# A helical minibinder against a Flavobacterium lipoprotein

This site on a lipoprotein from an unclassified Flavobacterium posed a mixed chemical problem. A loop of small and nonpolar residues lay among aromatic rings, backbone polar groups and charges of both signs, and any polar group covered by a binder stood to lose its water. Every structure here, and every gain or loss in binding, was a computational estimate and not a measurement.

Target sequence, possibly one domain of the protein: MLIIGCHYHRANMVIKNETNRQICYSTLAKNADNKYYEIAAGGKINSHNQDSPIVRGCSDSFKIDINSYSDKLIYIAFYNTEEQQYVFKNIDSMLNTGKLKLMKYSKKELDNMNWVITYSEK

Starting binder, 69 residues: NPPEEKSEKFEKMLDIAEKTKDKEGDLLYQGIFLFKNSDTAEEAIKMNMEIAKERGNKELYEKLKELLQ

Modelled complex:
């Protein structure tokens, strides 16, 4: 049996939750048809904790791939834990209707931030 | 990071998802998200079954159900 898990790595990106509650996030790109798709596994982040997405490829996949995305941006959607199931079923619809907090980043912005994204509600 | 027994069922779940034609294309990462944040592999598999059902992916649903048994 091949070790399938060796294709998955924590990406060299850190998302910090500076709120007093648990949050969820998803990492996305847009395709040529202007539709969002997931580029790594997001997660739940406990209050005042941090997480890194799990990417298929290598730890630097985001740095390597960002210029290949149609608009050269990475998107991070943030949402409440109770919304997770609905987001997974309807992520593109919810993103396009503005029901999720959606942040977008260029490579230059991420390089300047040392690939550390901080989520706060202030 | 998941426990070792969780890792074995997790790998089987990923293998099933990759071999099943999922039209949405995101289910693999959603599966990893759920596994990452679940107490057991059984919980992660059940949540992925619900997603497969909602997306109309009957083949994936049935294969995941077999994995629970």
């Amino acid at each position: 049996m091949l070790i399938i898990g060796c294709h998955y790595h924590r990406a060299n990106m850190v998302i910090k939750n500076e709120t007093n509650r648990q949050i969820c996030y998803s990492t996305l790109a847009k395709n040529a048809d202007n539709k969002y798709y997931e580029i790594a596994a997001g997660g739940k982040i406990n209050s005042h904790n941090q997480d890194s997405p799990i990417v298929r490829g290598c730890s630097d996949s985001f740095k390597i791939d960002i210029n290949s995305y149609s608009d050269k941006l990475i998107y991070i959607a943030f949402y409440n834990t109770e919304e997770q199931q609905y987001v997974f079923k309807n992520i593109d619809s919810m993103l396009n209707t503005g029901k999720l907090k959606l942040m977008k980043y260029s490579k230059k912005e991420l390089d300047n931030m040392n690939w550390v994204i901080t989520y706060s509600e202030k | 990071n998941p426990p070792e027994e969780k890792s074995e069922k997790f790998e089987k779940m990923l293998d099933i998802a990759e071999k099943t034609k999922d039209k949405e294309g995101d289910l693999l990462y959603q599966g990893i998200f759920l596994f990452k944040n679940s107490d057991t592999a059984e919980e992660a598999i059940k949540m992925n079954m619900e997603i497969a059902k909602e997306r109309g992916n009957k083949e994936l649903y049935e294969k995941l159900k077999e994995l629970l048994q």

The binder's second helix lay across target residues Glu38 to Lys44. Its first helix reached target Tyr8 and Arg56, and its third met target Phe88 and Lys89. Each round applied swaps to the best design so far.

## The second helix and its neighbours

In round 1, with Ser7Glu + Asp26Thr + Leu27Ile in place, the binder was predicted to bind better. Binder Asp26 had touched target Glu38 and hydrogen-bonded to its backbone, whereas Thr26 kept only the packing. Positions 7 and 27 had no lasting contact before or after, and binder Tyr29 lost its backbone bonds to the target. Removing an acid beside Glu38 may have eased repulsion, though no swap was isolated. All three were kept.

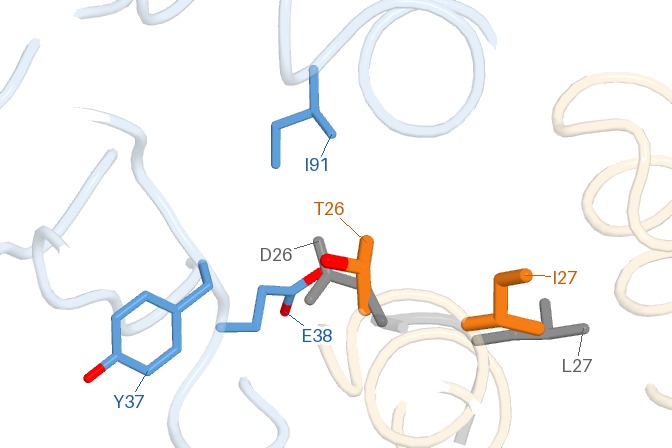
Asp26Thr and Leu27Ile near target Tyr37, Glu38 and Ile91, with old side chains gray, new ones orange and target residues blue. In every panel, a dashed line is a polar contact in that particular model; some don't hold up in repeat predictions, and the text doesn't count them.

In round 2, Met13Phe seemed to help predicted binding. Neither side chain at this first-helix position held onto the target, but binder Leu28 gained contact with target Tyr8, and binder Tyr29 regained its bond to the target's Arg56 backbone. The ring may have acted indirectly by adjusting how the helices packed. It was carried forward.

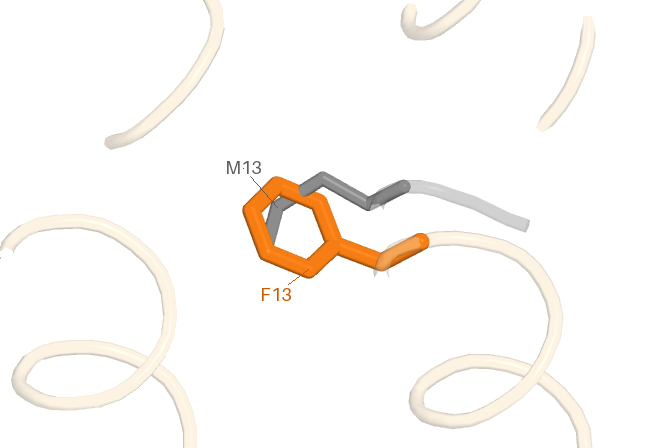
Met13Phe, with no target residue near enough to be drawn.

The Leu28Val + Gln30Tyr + Phe33Asn variant of round 3 was expected to bind less tightly than the best design so far and was dropped. Binder Phe33 had covered target Cys24, Gly42 to Lys44, Gln84 and Phe88. The smaller, polar Asn33 reached only Gly42, whose backbone it bonded, and Phe88. Val28 still met target Tyr8, while Tyr30 lost glutamine's bond to the target's Phe88 backbone. Reduced nonpolar coverage probably contributed.

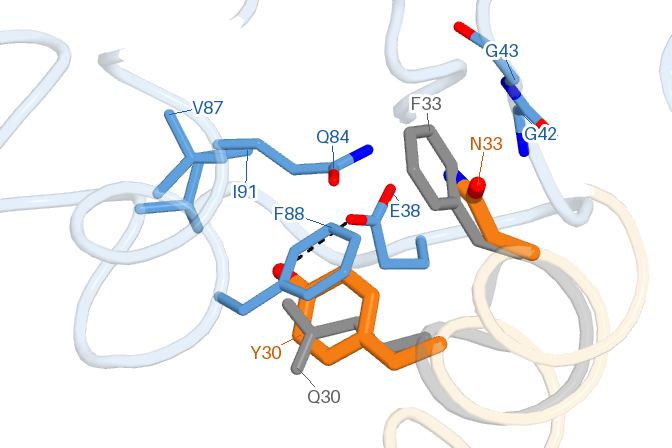
Phe33Asn and Gln30Tyr among target Glu38, Gly42, Gln84 and Phe88.

## The flanks at target Arg56 and Phe88

Modelled binding after Glu18Trp + Leu28Val + Arg55Trp, in round 4, was much weaker. Trp18 lay against target Tyr8 and Arg56 but gave up the salt bridge to Arg56, and Val28 stayed on Tyr8. Trp55 touched target Phe88 and Lys89 without arginine's bond to the Phe88 backbone. Added bulk apparently did not repay the lost polar pairings, and the swaps were discarded.

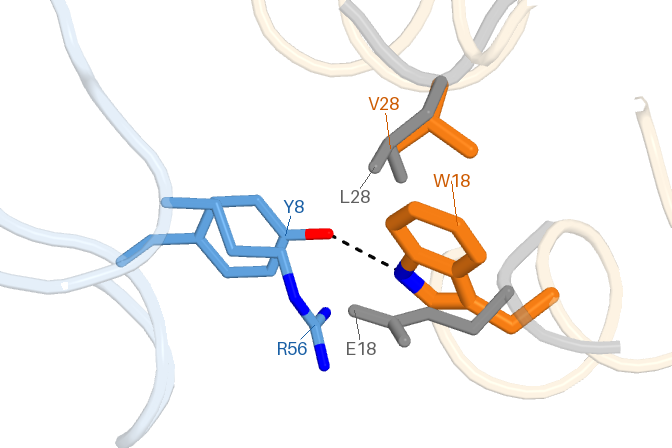
Glu18Trp and Leu28Val beside target Tyr8 and Arg56.

Under Glu7Tyr + Phe33Arg + Ile51Tyr, in round 5, computed affinity fell. Arg33 formed a salt bridge with target Glu38 and a hydrogen bond to target Tyr79, but abandoned much of the ring's footprint, including target Phe88. Tyr51 only grazed Phe88, where isoleucine had packed, and position 7 traded contact with target Ile3 for a brush with Leu2. Uncovering Phe88 may have outweighed the new bonds. Nothing was kept.

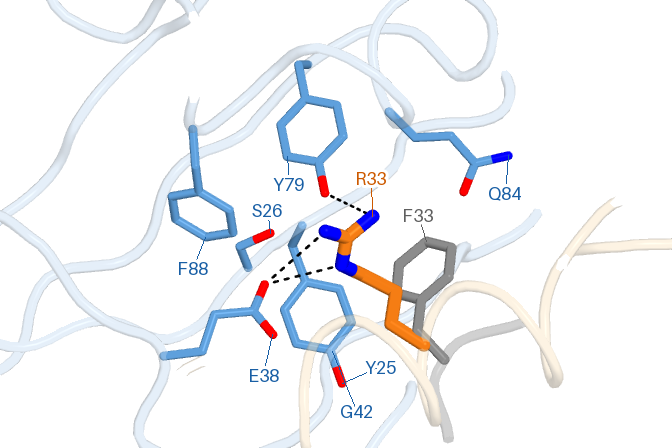
Phe33Arg with target Glu38, Gly42, Tyr79 and Phe88.

## The target's central loop and adjoining strands

In round 6, Tyr29Lys strongly disfavored binding in the prediction and was rejected. Tyrosine had spanned target Glu38 to Ala41 and bonded to the Arg56 backbone. Lysine bonded to the Glu38 backbone instead and missed Ala41, while binder Phe33 came away from target Lys44 and Phe88. This lone swap suggested that the loop suited a broad ring with a polar tip better than a flexible, charged chain.

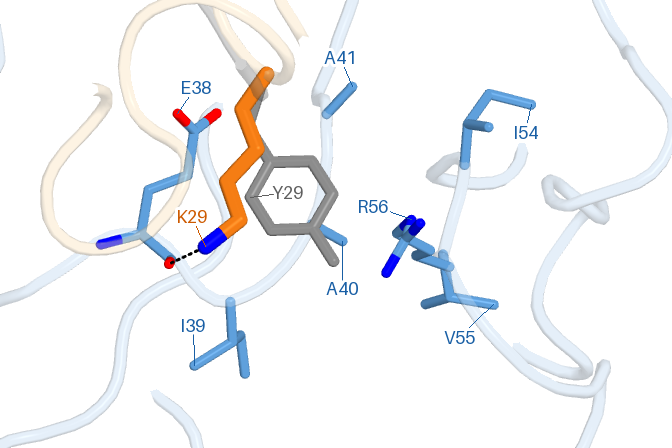
Tyr29Lys against target Glu38, Ile39, Ala40, Ala41 and Arg56.

With Leu34Asn + Phe35Asn + Lys36Gln in place, the round 7 binder was predicted to bind far worse. The asparagines lost Leu34's contact with target Phe88 and Phe35's faint one with target Leu2. Gln36 lacked lysine's salt bridge to target Asp51 and its bonds to the Gly42 and Ser52 backbones. Nonpolar and charged contacts went together, so their costs could not be separated. The set was dropped.

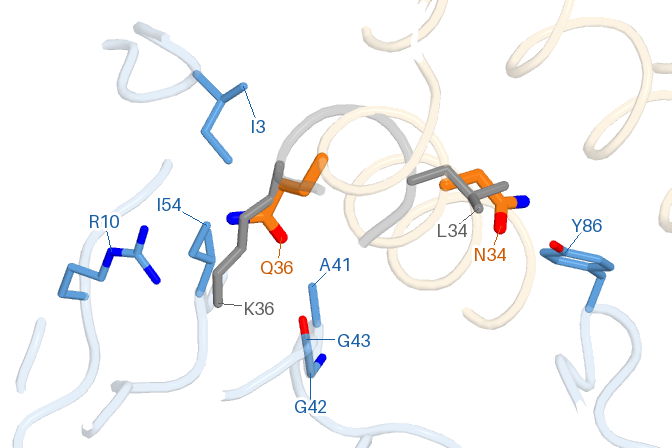
Lys36Gln and Leu34Asn near target Arg10, Gly42 and Ile54.

In round 8, Gln30Tyr + Ile32Val + Glu54Asn seemed to hurt predicted binding badly and was not kept. Binder Gln30 had linked target Glu38 and Phe88, Ile32 had nestled among target Tyr8, Ala41 and Ile54, and Glu54 had touched target Lys89. The variant could not be placed reliably, so its contacts were unknown.

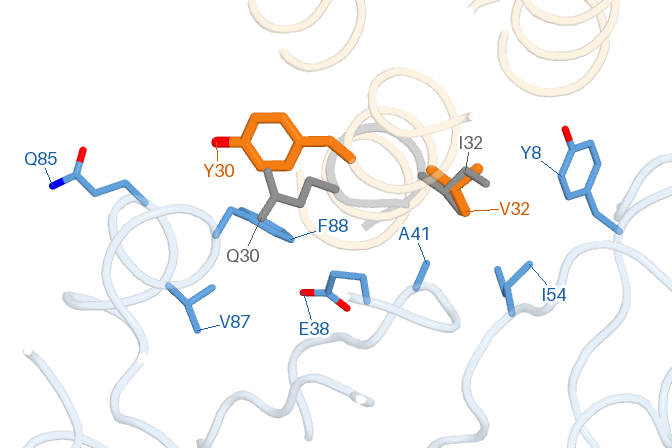
Gln30Tyr and Ile32Val with target Tyr8, Glu38, Ala41, Ile54 and Phe88.

Round 9's Gln30Met + Ile32Leu + Arg55Lys variant was expected to bind less tightly than the best design so far. Met30 stayed on target Phe88 but could not replace glutamine's hydrogen bonds. Leu32, branched differently from isoleucine, lost target Ile54, and Lys55 bonded to the backbone of target Lys89 instead of Phe88. Precise shape and bonding appeared to matter here, and the variant was set aside.

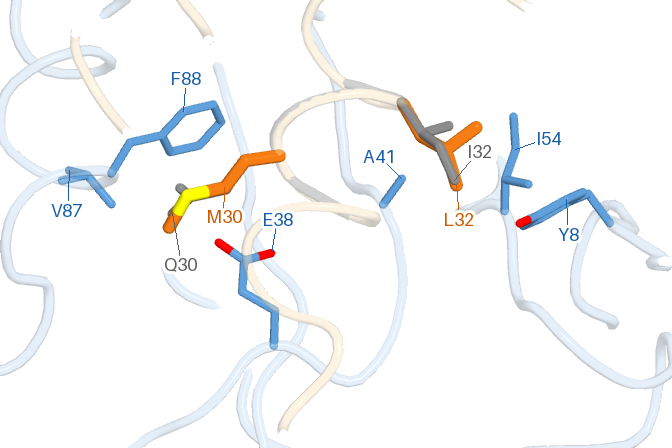
Ile32Leu and Gln30Met with target Tyr8, Glu38, Ile54 and Phe88.

## The first helix and the loop after it

Computed binding after Phe10Asp + Leu14Ser + Glu24Asp, in round 10, was far weaker. The original side chains had rested on target Leu2, Tyr8 and Tyr37, respectively. No dependable placement emerged for the variant, so damage to the first helix's nonpolar face remained only a possible explanation. The swaps were discarded.

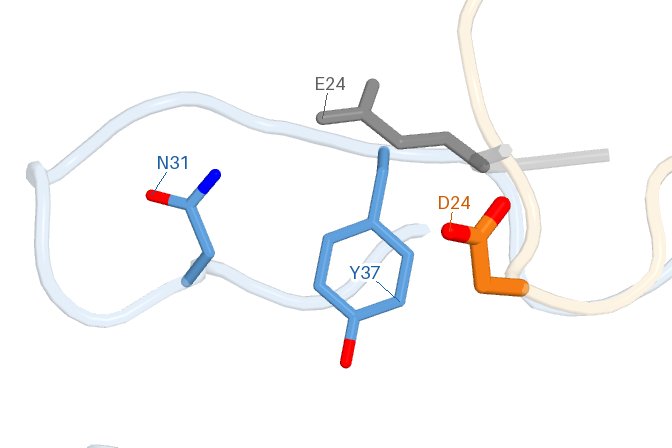
Glu24Asp, laid onto the earlier design's pose, beside target Asn31 and Tyr37.

Under Phe10Leu + Thr20Ser + Leu28Phe, in round 11, predicted affinity moved downward. Leu10 still met target Leu2, and position 20 remained out of steady contact. Phe28 lay on target Arg56, whereas leucine had met Tyr8. Binder Tyr29 gained contacts as Gln30, Phe33 and Lys36 lost some, perhaps because the larger ring nudged the second helix. The set was not retained.

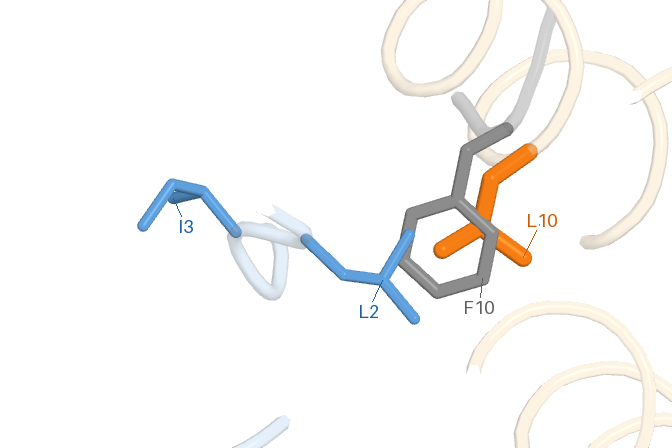
Phe10Leu beside target Leu2 and Ile3.

In round 12, Phe10Arg + Glu24Asp + Glu54Lys weighed heavily against modelled binding and was rejected. Arg10 left target Leu2, the shorter Asp24 scarcely reached target Tyr37, and Lys54 put a positive charge next to target Lys89. Both lost packing and repulsion could have contributed.

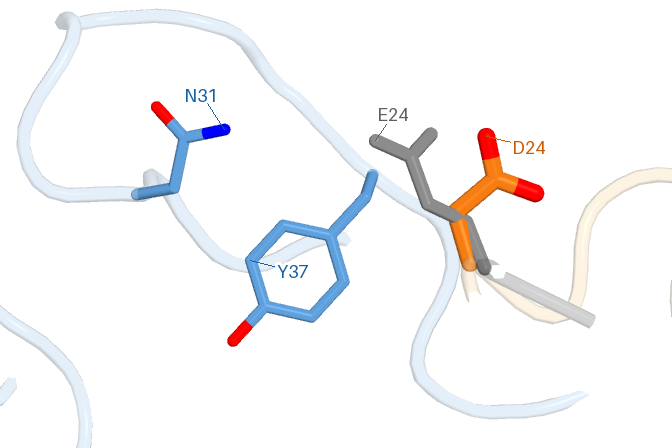
Glu24Asp near target Asn31 and Tyr37.

## The central face and its rim

With Tyr29Lys + Gln30Lys + Ile32Arg in place, the round 13 binder was predicted to bind far worse and was dropped. The replaced residues had covered target Glu38 to Ala41, Tyr8, Ile54 and Phe88. The variant had no trustworthy bound position, though burying clustered positive charges on that largely nonpolar surface would probably have been costly.

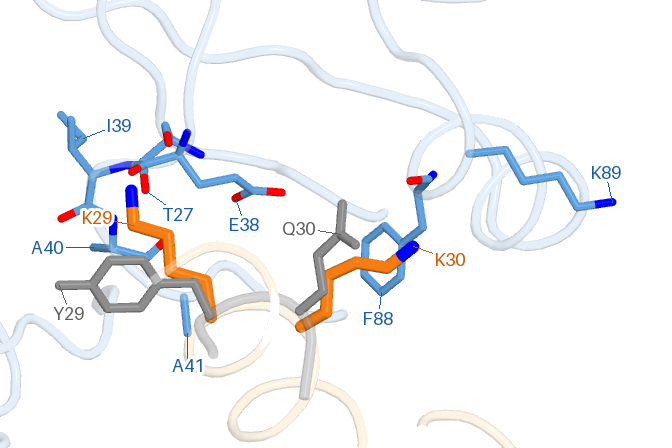
Tyr29Lys and Gln30Lys, laid onto the earlier design's pose, near target Glu38 to Ala41 and Phe88.

In round 14, Phe10Leu + Thr20Val + Asn48Gly seemed to help predicted binding greatly, and all three swaps were kept. Their own contacts did not explain it: Leu10 only brushed target Leu2, where phenylalanine had packed, and positions 20 and 48 had no steady partner before or after. Elsewhere, binder Lys23 gained a salt bridge to target Asp92 and a bond to the Tyr36 backbone, and binder Glu24 bonded to target Asn31. Binder Lys36 and Asn37 lost polar contacts. The binder may have settled toward its loop. Since Phe10Leu had also appeared in round 11, it could not simply be given the credit.

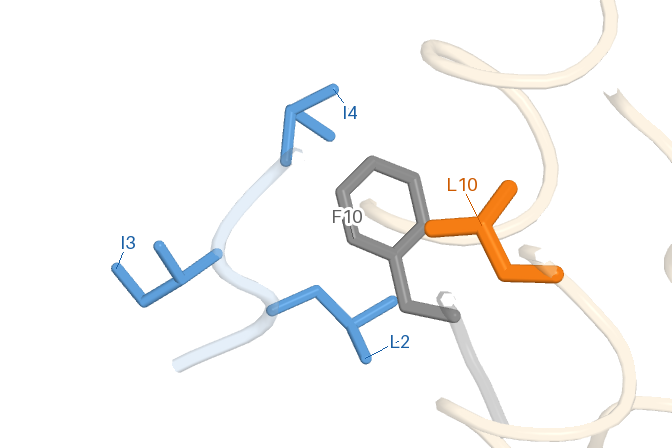
Phe10Leu with target Leu2, Ile3 and Ile4.

The Gln30Met + Leu34Phe + Lys36Phe variant of round 15 was expected to bind much less tightly than the best design so far. Phe36 met target Ile54 and removed a positive charge near target Arg10. Met30 and Phe34 stayed on target Phe88, but glutamine's backbone bond disappeared, as did the new bonds of binder Lys23 and Glu24. Extra nonpolar surface apparently did not compensate, and nothing was kept.

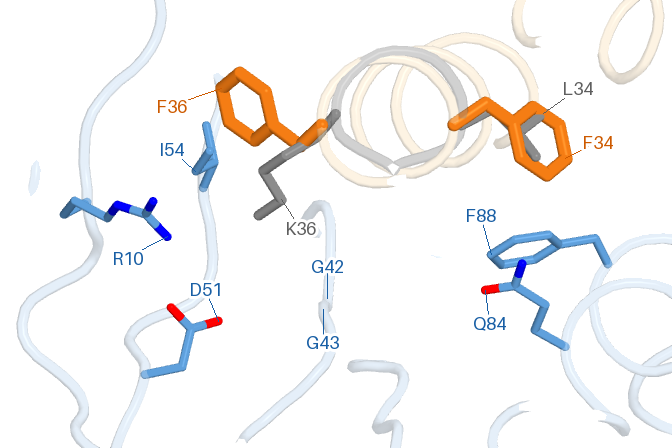
Lys36Phe and Leu34Phe among target Arg10, Asp51, Ile54 and Phe88.

Predicted binding after Glu7Leu + Glu24Met + Phe33Met, in round 16, was much weaker. Position 7 remained marginal, Met24 kept target Tyr37 but lost the bond to Asn31, and Met33 exchanged target Gln84 for Ala41. Binder Lys23 lost its polar links, and Gln30 its bond to the target's Phe88 backbone. Similar packing was seemingly not enough without those bonds, and the set was discarded.

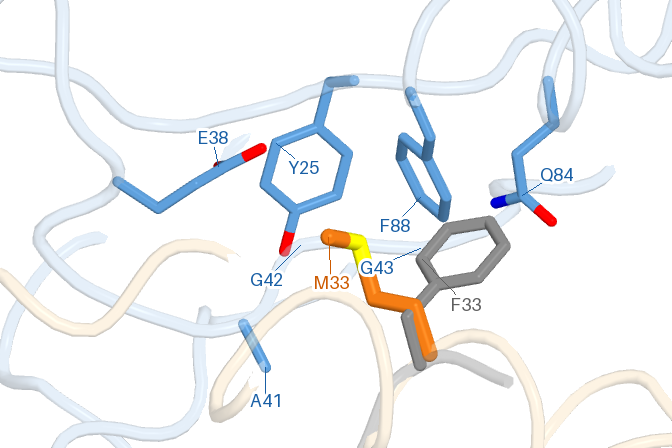
Phe33Met with target Ala41, Gly42, Gly43, Gln84 and Phe88.

## The edge near target Leu2 and Arg10

Under Lys6Leu, in round 17, computed affinity dropped sharply. Lysine had made no lasting contact, while leucine reached target Leu2. Binder Lys36 and Asn37 recovered polar contacts and Glu24 gained a backbone bond, but the binder loop's links to target Asn31, Tyr36 and Asp92 vanished. The new contact may have drawn the binder away from a better seating. The swap was rejected.

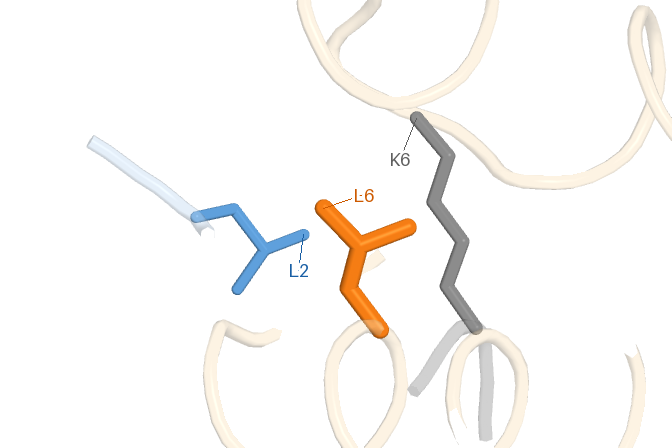
Lys6Leu beside target Leu2.

In round 18, Leu14Met + Lys36His + Arg55Ala strongly disfavored modelled binding and was not retained. Met14 stayed on target Tyr8, and His36 relieved the like-charge pairing with target Arg10 but hardly reached Ile54. Ala55 could not bond to the target's Phe88 backbone as arginine had. Binder Lys23 and Thr26 also lost polar links, suggesting a disturbance beyond the swapped positions.

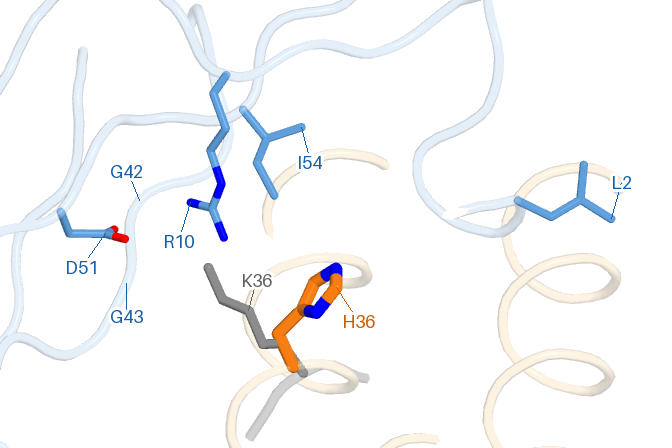
Lys36His near target Arg10, Asp51 and Ile54.

## The whole interface

The best design overall came from round 14 and was predicted to bind far better than the start. It carried Ser7Glu + Phe10Leu + Met13Phe + Thr20Val + Asp26Thr + Leu27Ile + Asn48Gly.

Final binder: NPPEEKEEKLEKFLDIAEKVKDKEGTILYQGIFLFKNSDTAEEAIKMGMEIAKERGNKELYEKLKELLQ

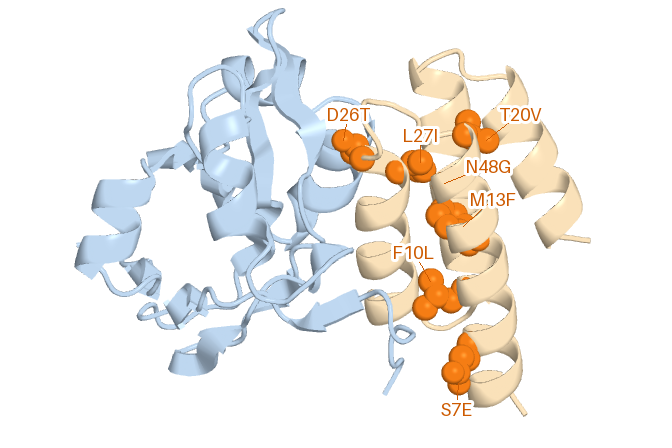
The final complex, with the target pale blue, the binder pale orange and side chains that differ from the start as orange spheres.

The predictions favored preserving the binder's second helix: an aromatic Tyr29 over the target loop, a hydrogen-bonding Gln30 at target Phe88, a branched Ile32 between target Tyr8 and Ile54, and nonpolar Phe33 and Leu34 around Phe88. Of these, only Tyr29 was tested alone. On the flanks, they favored nonpolar Leu14 and Ile51 against target Tyr8 and Phe88, glutamates facing target Arg56 and Lys89, and Arg55 reaching the target's Phe88 backbone.

They also favored a neutral Thr26 beside target Glu38, and a binder loop whose Lys23 and Glu24 reached target Asp92, Tyr36 and Asn31. Every variant that lost those Lys23 links was predicted to bind far worse. Gains came mostly with swaps at positions that had little direct contact. The predictions argued against adding charge to the central face, placing lysine opposite target Lys89, trading polar pairings for bulk, and putting leucine at binder position 6.